# Minibinder variants against a DUF302 domain protein

The target is a DUF302 domain-containing protein from Sulfolobaceae.

Target sequence: MHIVKCKFSFNECEEKIKNEIKRLNAILFTEIDHKKNAEEVGLELNKCKVLYFGNPKVGTILMQKKIEISYDLPLRVSIWEKDGETYIAYKLPSEIAKEYSIESEVLKKMDEFIQTIISSVT

Starting binder sequence: SKLSLGELGEAERAFLEIMVIILKARGLAKTEEEAFRVYDNMSALEFGDLMQAIDETYFDYYFKRRNQ

The predicted pose of the binder on its target:
């Protein structure tokens, strides 16, 4: 797992990542707002959100090789605020696939895809 | 790569075959080997564009293979 500092505020970082996902012709499947969920049960949490995204064709290539990788798909980033700074956590697709002993011609391109998104905000 | 075409899943085989077709049709490659080199060197933006082109092509390719 990689953790890097975003050069933008939480809201701007999230918005720029969403825009980059769209620019690269990927799909934002869903997001989970952990701060909102915490507030709904009367607890405090700094801003924290997970974005779930990718391309179904690429995901299907991997899942046809080994369906168990579905546990770790789609790709995701976690974004949180700590001490006035914004951070991003992610895993590389090649790192995920290695745990399942999957080899595929798409893995390098998937790594480059997420690295392009991360580079745009760091 | 250690993978041969005989070891590929159906989706990956179709993806790679369609990728080669598209790159040849765009004049970016003359041979399959050249198409793989172009693919390997693509930017993320070019790869995203390829994914969209595959969407437009995949239905025709897949449909014809199933009906032949």
């Amino acid at each position: 797992m990689h953790i890097v500092k975003c050069k933008f505020s939480f809201n701007e970082c999230e918005e720029k990542i969403k825009n980059e996902i769209k620019r690269l012709n990927a799909i934002l499947f869903t997001e989970i707002d952990h701060k909102k969920n915490a507030e709904e049960v009367g607890l405090e949490l700094n801003k924290c959100k997970v974005l779930y995204f990718g391309n179904p064709k690429v995901g299907t290539i991997l899942m046809q090789k080994k369906i168990e990788i579905s546990y770790d798909l789609p790709l995701r980033v976690s974004i949180w605020e700590k001490d006035g700074e914004t951070y991003i956590a992610y895993k590389l697709p090649s790192e995920i696939a290695k745990e399942y002993s999957i080899e595929s011609e798409v893995l390098k391109k998937m790594d480059e895809f997420i690295q392009t998104i991360i580079s745009s905000v760091t | 790569s250690k993978l041969s075409l005989g070891e590929l899943g159906e989706a990956e085989r179709a993806f790679l075959e369609i990728m080669v077709i598209i790159l040849k049709a765009r004049g970016l490659a003359k041979t399959e080997e050249e198409a793989f080199r172009v693919y390997d060197n693509m930017s993320a933006l070019e790869f995203g564009d390829l994914m969209q082109a595959i969407d437009e092509t995949y239905f025709d390719y897949y449909f014809k293979r199933r009906n032949q």

All structures and binding outcomes here are computed predictions, not measurements.

1. Per the model, the binder edits S1->R, F15->W, M42->Y and D55->E together probably lower affinity. The variant has no reliable placement on the target, so only the old contacts are known. S1 hydrogen-bonds to target E105, F15 in helix 1 rests against target I61 and V106, the M42 backbone hydrogen-bonds to target K109, and D55 in helix 3 forms a salt bridge with target K57. Tryptophan may be too bulky for the hydrophobic site, but no edit is isolated. The starting binder remains the working design.

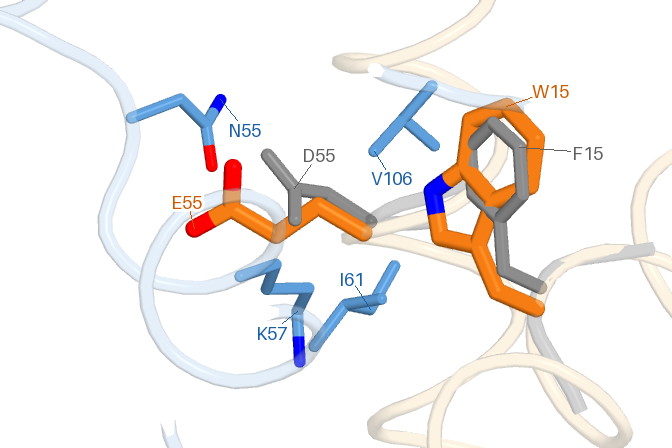
F15->W and D55->E near target N55, K57, I61 and V106, with old side chains in gray, new ones in orange and target residues in blue. The close-ups each come from a single predicted structure, whose polar contacts are dashed; the description keeps to bonds found in a majority of the models.

2. Carrying M42->R, A44->Q and D55->E, the binder is predicted to bind worse than the working design. Again its position is uncertain. The small A44 in helix 3 lies against target T116, where glutamine may not fit, and arginine at 42 could bring positive charge close to target K109. Glutamate at 55 keeps the charge that pairs with target K57 but holds it farther out. Any of these could contribute, and the edits are dropped.

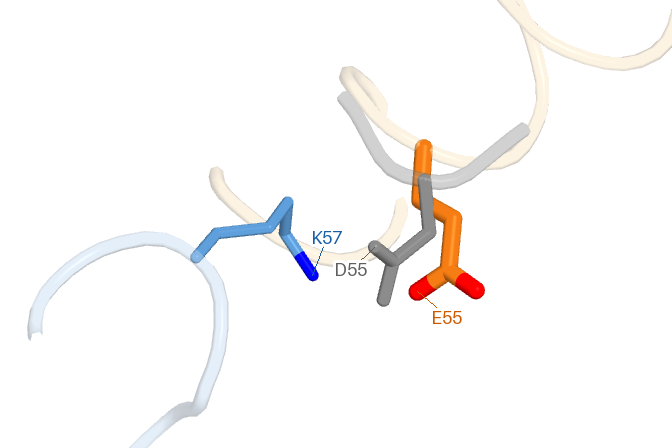
D55->E beside target K57, with the variant laid onto the earlier design's pose.

3. Benchmarked against the working design, the Y58->W variant ranks about equally for predicted binding. The tyrosine in helix 3 has no lasting contact with the target, while the larger tryptophan reaches target K57. An aromatic ring can lie comfortably along a lysine side chain, but here the added contact brings no clear benefit. The working design keeps Y58.

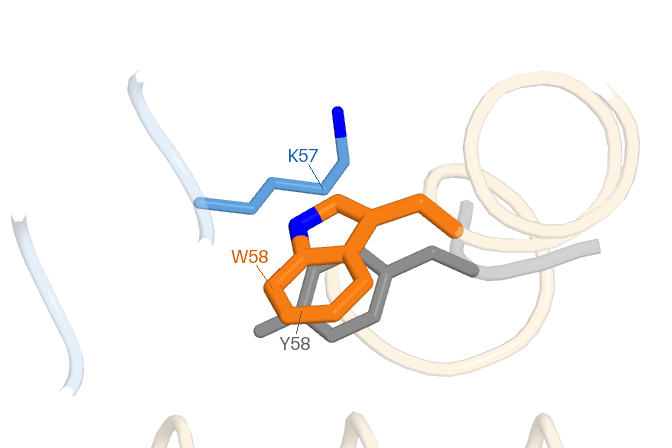
Y58->W beside target K57.

4. The model suggests that S1->G, L3->P, M51->Q and Q52->R reduce affinity. It cannot place this variant with confidence. In the working design, M51 in helix 3 sits against target K57 and V58, and a polar glutamine may suit that spot less well. Glycine also removes the hydroxyl available to target E105 at position 1. L3 has no persistent contact and Q52 only grazes target N25. None of the edits is kept.

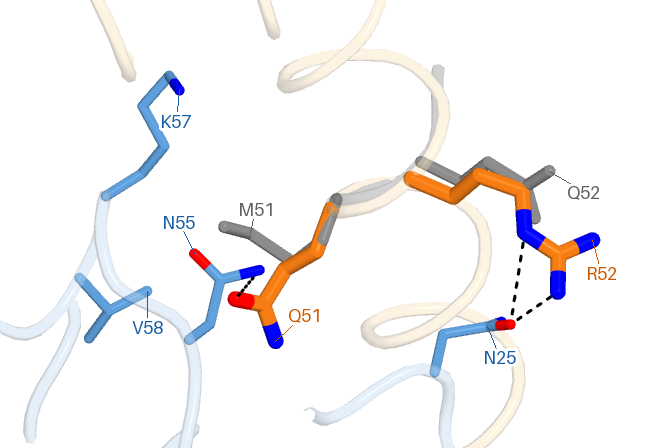
M51->Q and Q52->R near target N25, N55, K57 and V58.

5. With K2->L, L5->A, D49->E and K64->R, the binder is expected to bind much like the working design. Leucine at 2, in the N-terminal loop, leans on target E105, which the lysine does not steadily reach, but it offers nothing to the carboxylate's charge. Binder positions 5 and 64 stay out of contact, and either acid at 49 only brushes target N25. The working design is unchanged.

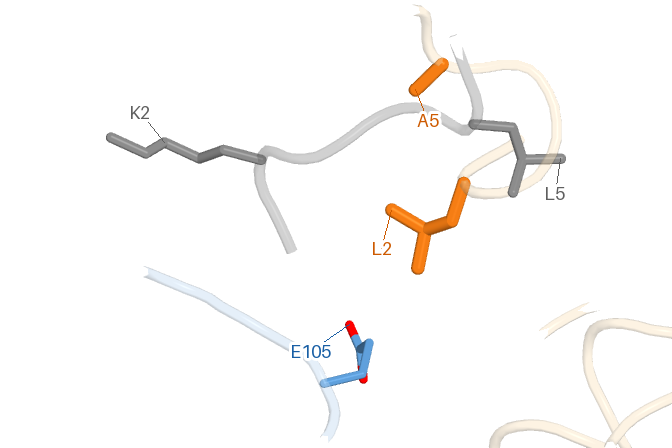
K2->L and L5->A with target E105, the old binder laid onto the new pose.

6. Compared with the working design, the E12->S variant ranks lower for predicted binding. E12 in helix 1 lies against target I61 and S104, forms a salt bridge with target K65, and hydrogen-bonds to target S104 and the backbone of target E105. Serine is uncharged and probably too short to span these partners, and the model no longer settles on a binding position. Since this edit comes alone, it is direct evidence that the glutamate matters. E12 stays.

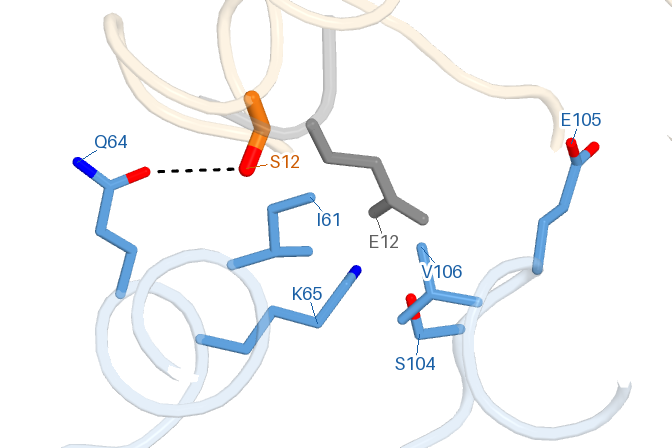
E12->S near target I61, Q64, K65, S104, E105 and V106.

7. Per the model, K2->R probably boosts affinity. Where lysine holds no contact, arginine lies against target E105 and forms a salt bridge with it. Both residues are positive, so the likely advantage is arginine's longer reach and its broad guanidinium group, which pairs well with a carboxylate. The leucine of variant 5 also reaches this residue but cannot form the ion pair. Elsewhere, the binder's L3 backbone gains a hydrogen bond to target E105, and Q52 gains one to target N25. This variant becomes the working design.

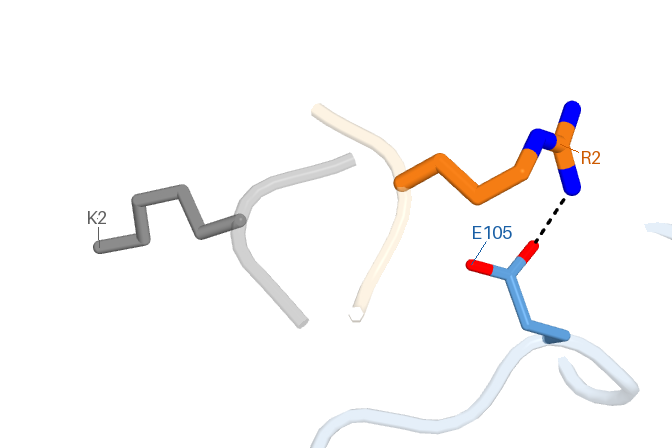
K2->R beside target E105, the old binder laid onto the new pose.

8. Carrying L8->Q, Q52->A, Y58->W and F63->A, the binder is predicted to bind better than the working design. Alanine at 52 gives up the hydrogen bond to target N25, so that bond appears dispensable. Tryptophan at 58 turns a glancing contact with target K57 into a fuller one, while positions 8 and 63 make no stable contact before or after. The binder's E10 backbone gains a hydrogen bond to target Q64, and M51 now meets target N55. Y58->W alone is neutral in variant 3, so it cannot simply take the credit. All four edits are carried forward.

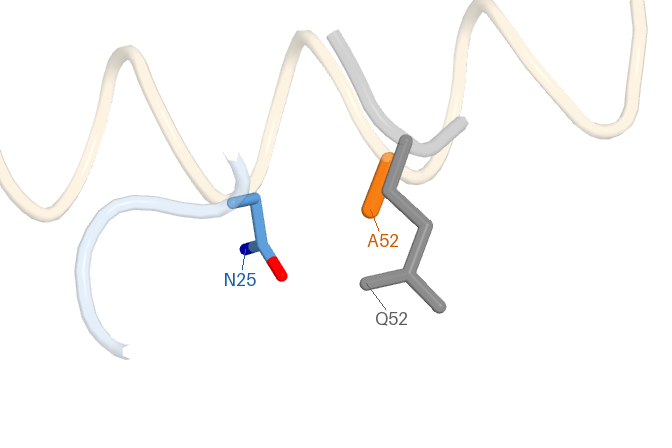
Q52->A beside target N25.

9. Set against the working design, the variant with A11->S, Y39->H and D49->H ranks far lower for predicted binding. Serine at 11 still hydrogen-bonds to target Q64 but loses alanine's hydrophobic contact with target I61. Histidine at 39, in helix 2, keeps the contacts with target K109 but loses the hydrogen bond to the target E105 backbone, probably because it is shorter than tyrosine. The faint contact between position 49 and target N25 disappears, as does the E10 backbone bond to target Q64. The losses at 11 and 39 are plausible causes, and the edits are discarded.

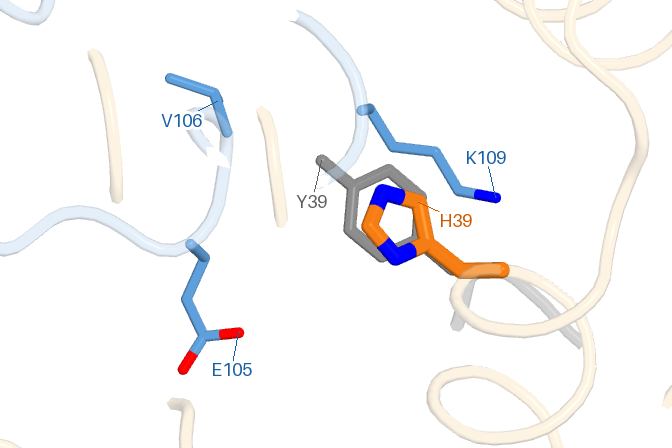
Y39->H near target E105, V106 and K109.

10. According to the model, G9->S probably weakens binding. Glycine, in the loop just before helix 1, only skims target Q64. Serine hydrogen-bonds to that residue and presses against both it and target K65. These added contacts do not explain the decline, and they show that more contact need not mean a better prediction. The working design keeps G9.

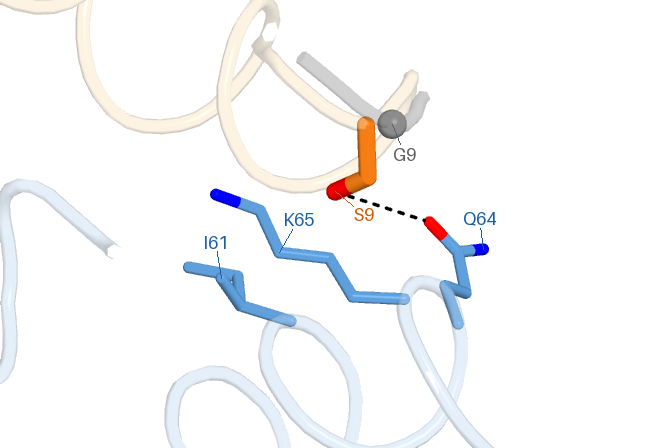
G9->S near target I61, Q64 and K65.

11. With I18->L, K24->V, T57->N and F59->E, the binder is expected to bind better than the working design. Binder positions 18 and 24 lie in helix 1, and 57 and 59 in helix 3. None contacts the target consistently before or after, so the interface does not account for the gain. An effect on the binder's own fold or overall charge is possible. All four edits enter the working design.

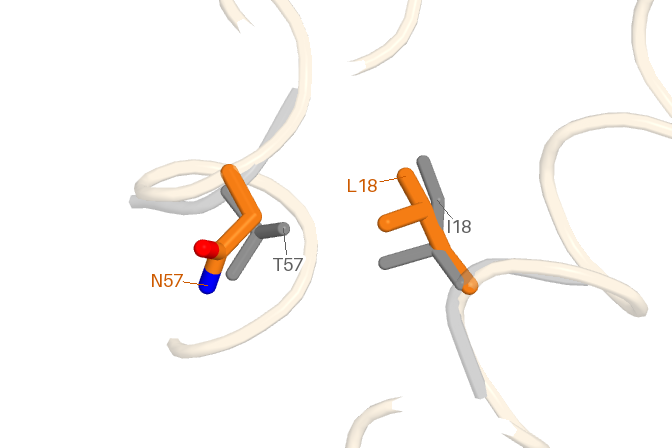
I18->L and T57->N, with no target residue close enough to be drawn.

12. Benchmarked against the working design, the variant with R2->E, A11->G, M42->I and F47->L ranks far lower for predicted binding. Glutamate at 2 loses the salt bridge with target E105 and would be expected to repel that residue. Glycine at 11 keeps the backbone bond to target Q64 but, like the serine of variant 9, loses contact with target I61. Positions 42 and 47 both keep their contacts with target K109. The E10 backbone bond to target Q64 and the M51 contact with target V58 also go. Positions 2 and 11 are the likelier causes, and nothing is retained.

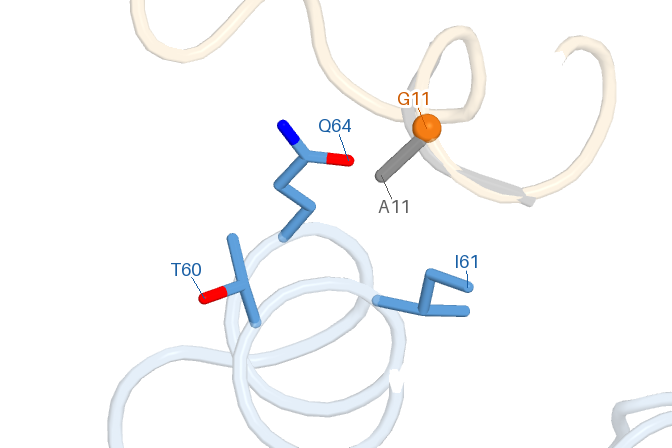
A11->G near target T60, I61 and Q64.

13. Per the model, E7->Q, E10->I, E12->D and A44->G probably lower affinity by a large margin. No dependable complex emerges. Aspartate at 12 keeps the negative charge but is one carbon shorter, and may not reach target K65, S104 and E105 at once. Isoleucine cannot make the side-chain hydrogen bond that E10 makes to target Q64, and glycine removes the methyl group that meets target T116. E7 has only a marginal contact with target K65. The working design stands.

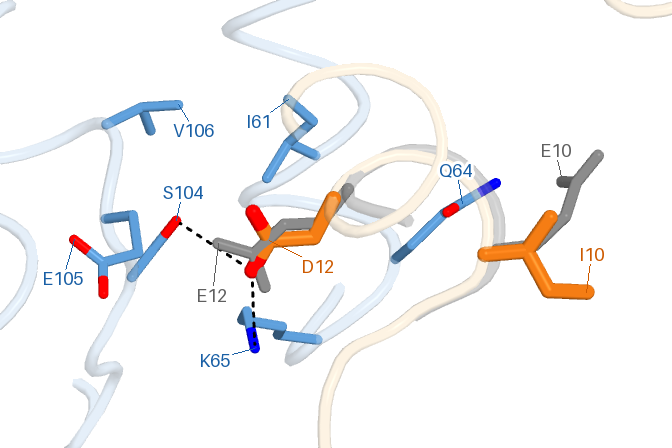
E12->D and E10->I near target I61, Q64, K65, S104, E105 and V106.

14. Carrying E12->Y, Y39->W, L45->M and D49->N, the binder is predicted to bind far worse than the working design. Tyrosine at 12 touches target I61 and hydrogen-bonds to target E105, but loses the links to target K65 and S104, which binder E7 picks up. Tryptophan at 39 lies against target V106 and K109 without the bond to the target E105 backbone. Methionine at 45 reaches target R23 as well as L24, and asparagine at 49 hydrogen-bonds to target N25. Meanwhile, binder F15, L16 and D40 lose contacts with target V106, E105 and K109, respectively. The larger rings may disturb the central fit more than the new contacts can repay. The edits are dropped.

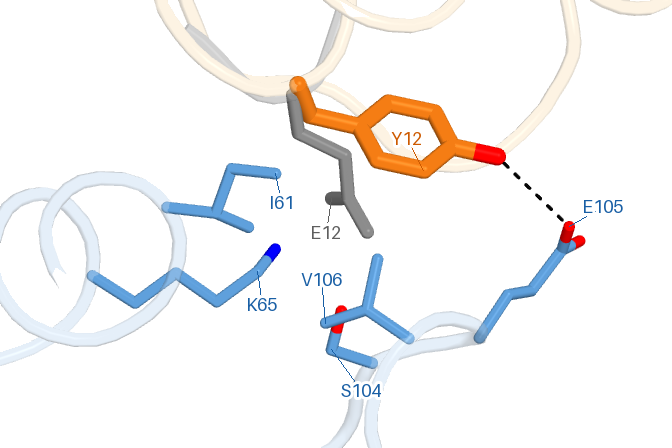
E12->Y near target I61, K65, S104, E105 and V106.

15. Relative to the working design, the variant with E12->K, F15->Y, L16->E and L45->H ranks far lower for predicted binding. Its placement is too uncertain to show new contacts. Lysine at 12 would face target K65, and glutamate at 16 would face target E105, pairing like charges in both places. Tyrosine at 15 adds a hydroxyl near target I61 and V106, and histidine at 45 replaces a hydrophobic partner of target L24. Their separate effects are unknown, and none is adopted.

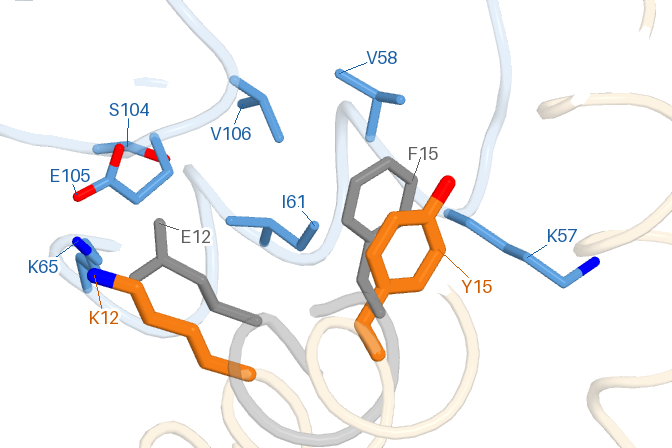
E12->K and F15->Y near target K57, V58, I61, K65, S104, E105 and V106, with the variant laid onto the earlier design's pose.

16. The model indicates that E12->K, D40->E, L45->E and A52->L greatly reduce affinity. It again finds no convincing way to seat the binder. The charge reversal at 12 recurs, and position 45 now offers a carboxylate to the hydrophobic target L24. D40 already sits near the like-charged target E105, and glutamate would not relieve that. Leucine adds bulk at 52, near target N25. The result fits a need for E12 without isolating it, and the working design is retained.

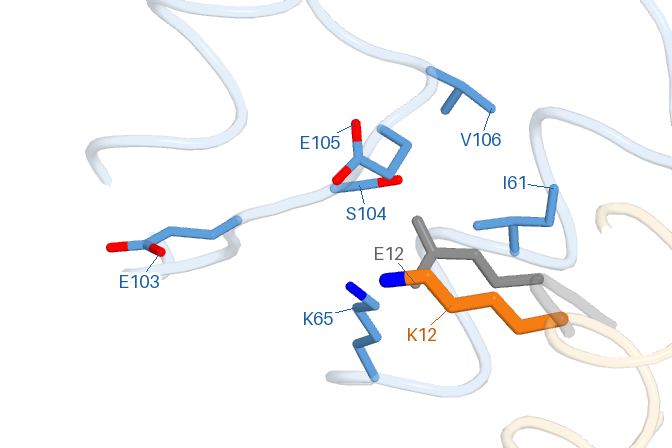
E12->K near target I61, K65, E103, S104, E105 and V106, with the variant laid onto the earlier design's pose.

17. With S4->P, G9->S and R26->Q, the binder is expected to bind better than the working design. Position 4 in the N-terminal loop and position 26 in helix 1 remain without regular target contact. Serine at 9 now hydrogen-bonds to target K65, rather than to target Q64 as in variant 10, where it is unfavorable alone. Proline may stiffen the loop and reorient the serine, but the edits adopted in variant 11 also separate the two cases. No single edit can be credited, and all three are kept.

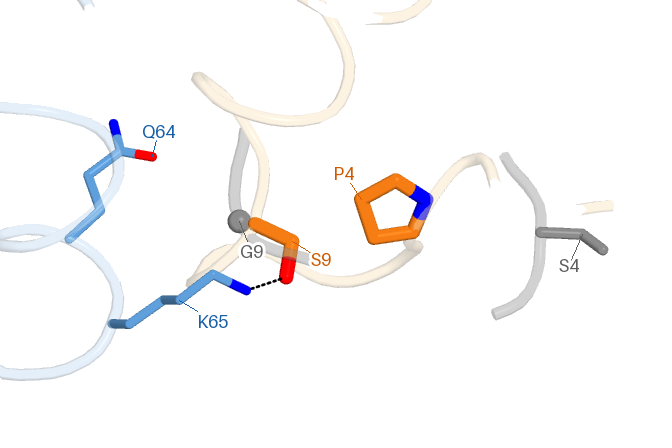
G9->S and S4->P with target Q64 and K65.

Variant 17 is the best design overall, combining the edits of variants 7, 8, 11 and 17. It ranks far above the starting binder for predicted binding, and its interface is modelled with confidence.

Final binder sequence: SRLPLGEQSEAERAFLELMVIILVAQGLAKTEEEAFRVYDNMSALEFGDLMAAIDENWEDYYAKRRNQ

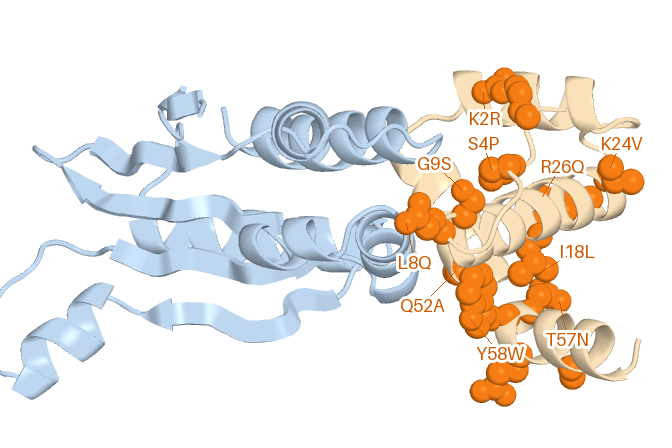
The final complex, with the target in pale blue, the binder in pale orange and side chains that differ from the start as orange spheres.

The predictions favor a binder that meets the target's charges with well-placed opposite charges. The clearest cases, each supported by a single edit, are glutamate at binder position 12, linking target K65, S104 and the E105 backbone, and arginine at 2, pairing with target E105. Every variant that replaces E12 fares worse, whether the new residue is shorter, aromatic or positive.

With less certainty, because these positions change only in groups, the predictions favor keeping A11 and F15 against the target's I61 and V106 patch, and Y39 for its hydrogen bond to the target E105 backbone. They also favor a small A44 at target T116, hydrophobic L45 and M51 at target L24 and V58, and D55 opposite target K57. Binder F47 and the backbones of positions 39, 40 and 42 hold target K109 in the final model.

The changes to avoid are like charges facing target K65 or E105, polar residues at the hydrophobic contacts, and probably bulkier rings at 15 or 39. An extra contact is not enough reason to keep an edit: S9 and W58 each appear in an improved prediction only alongside other changes.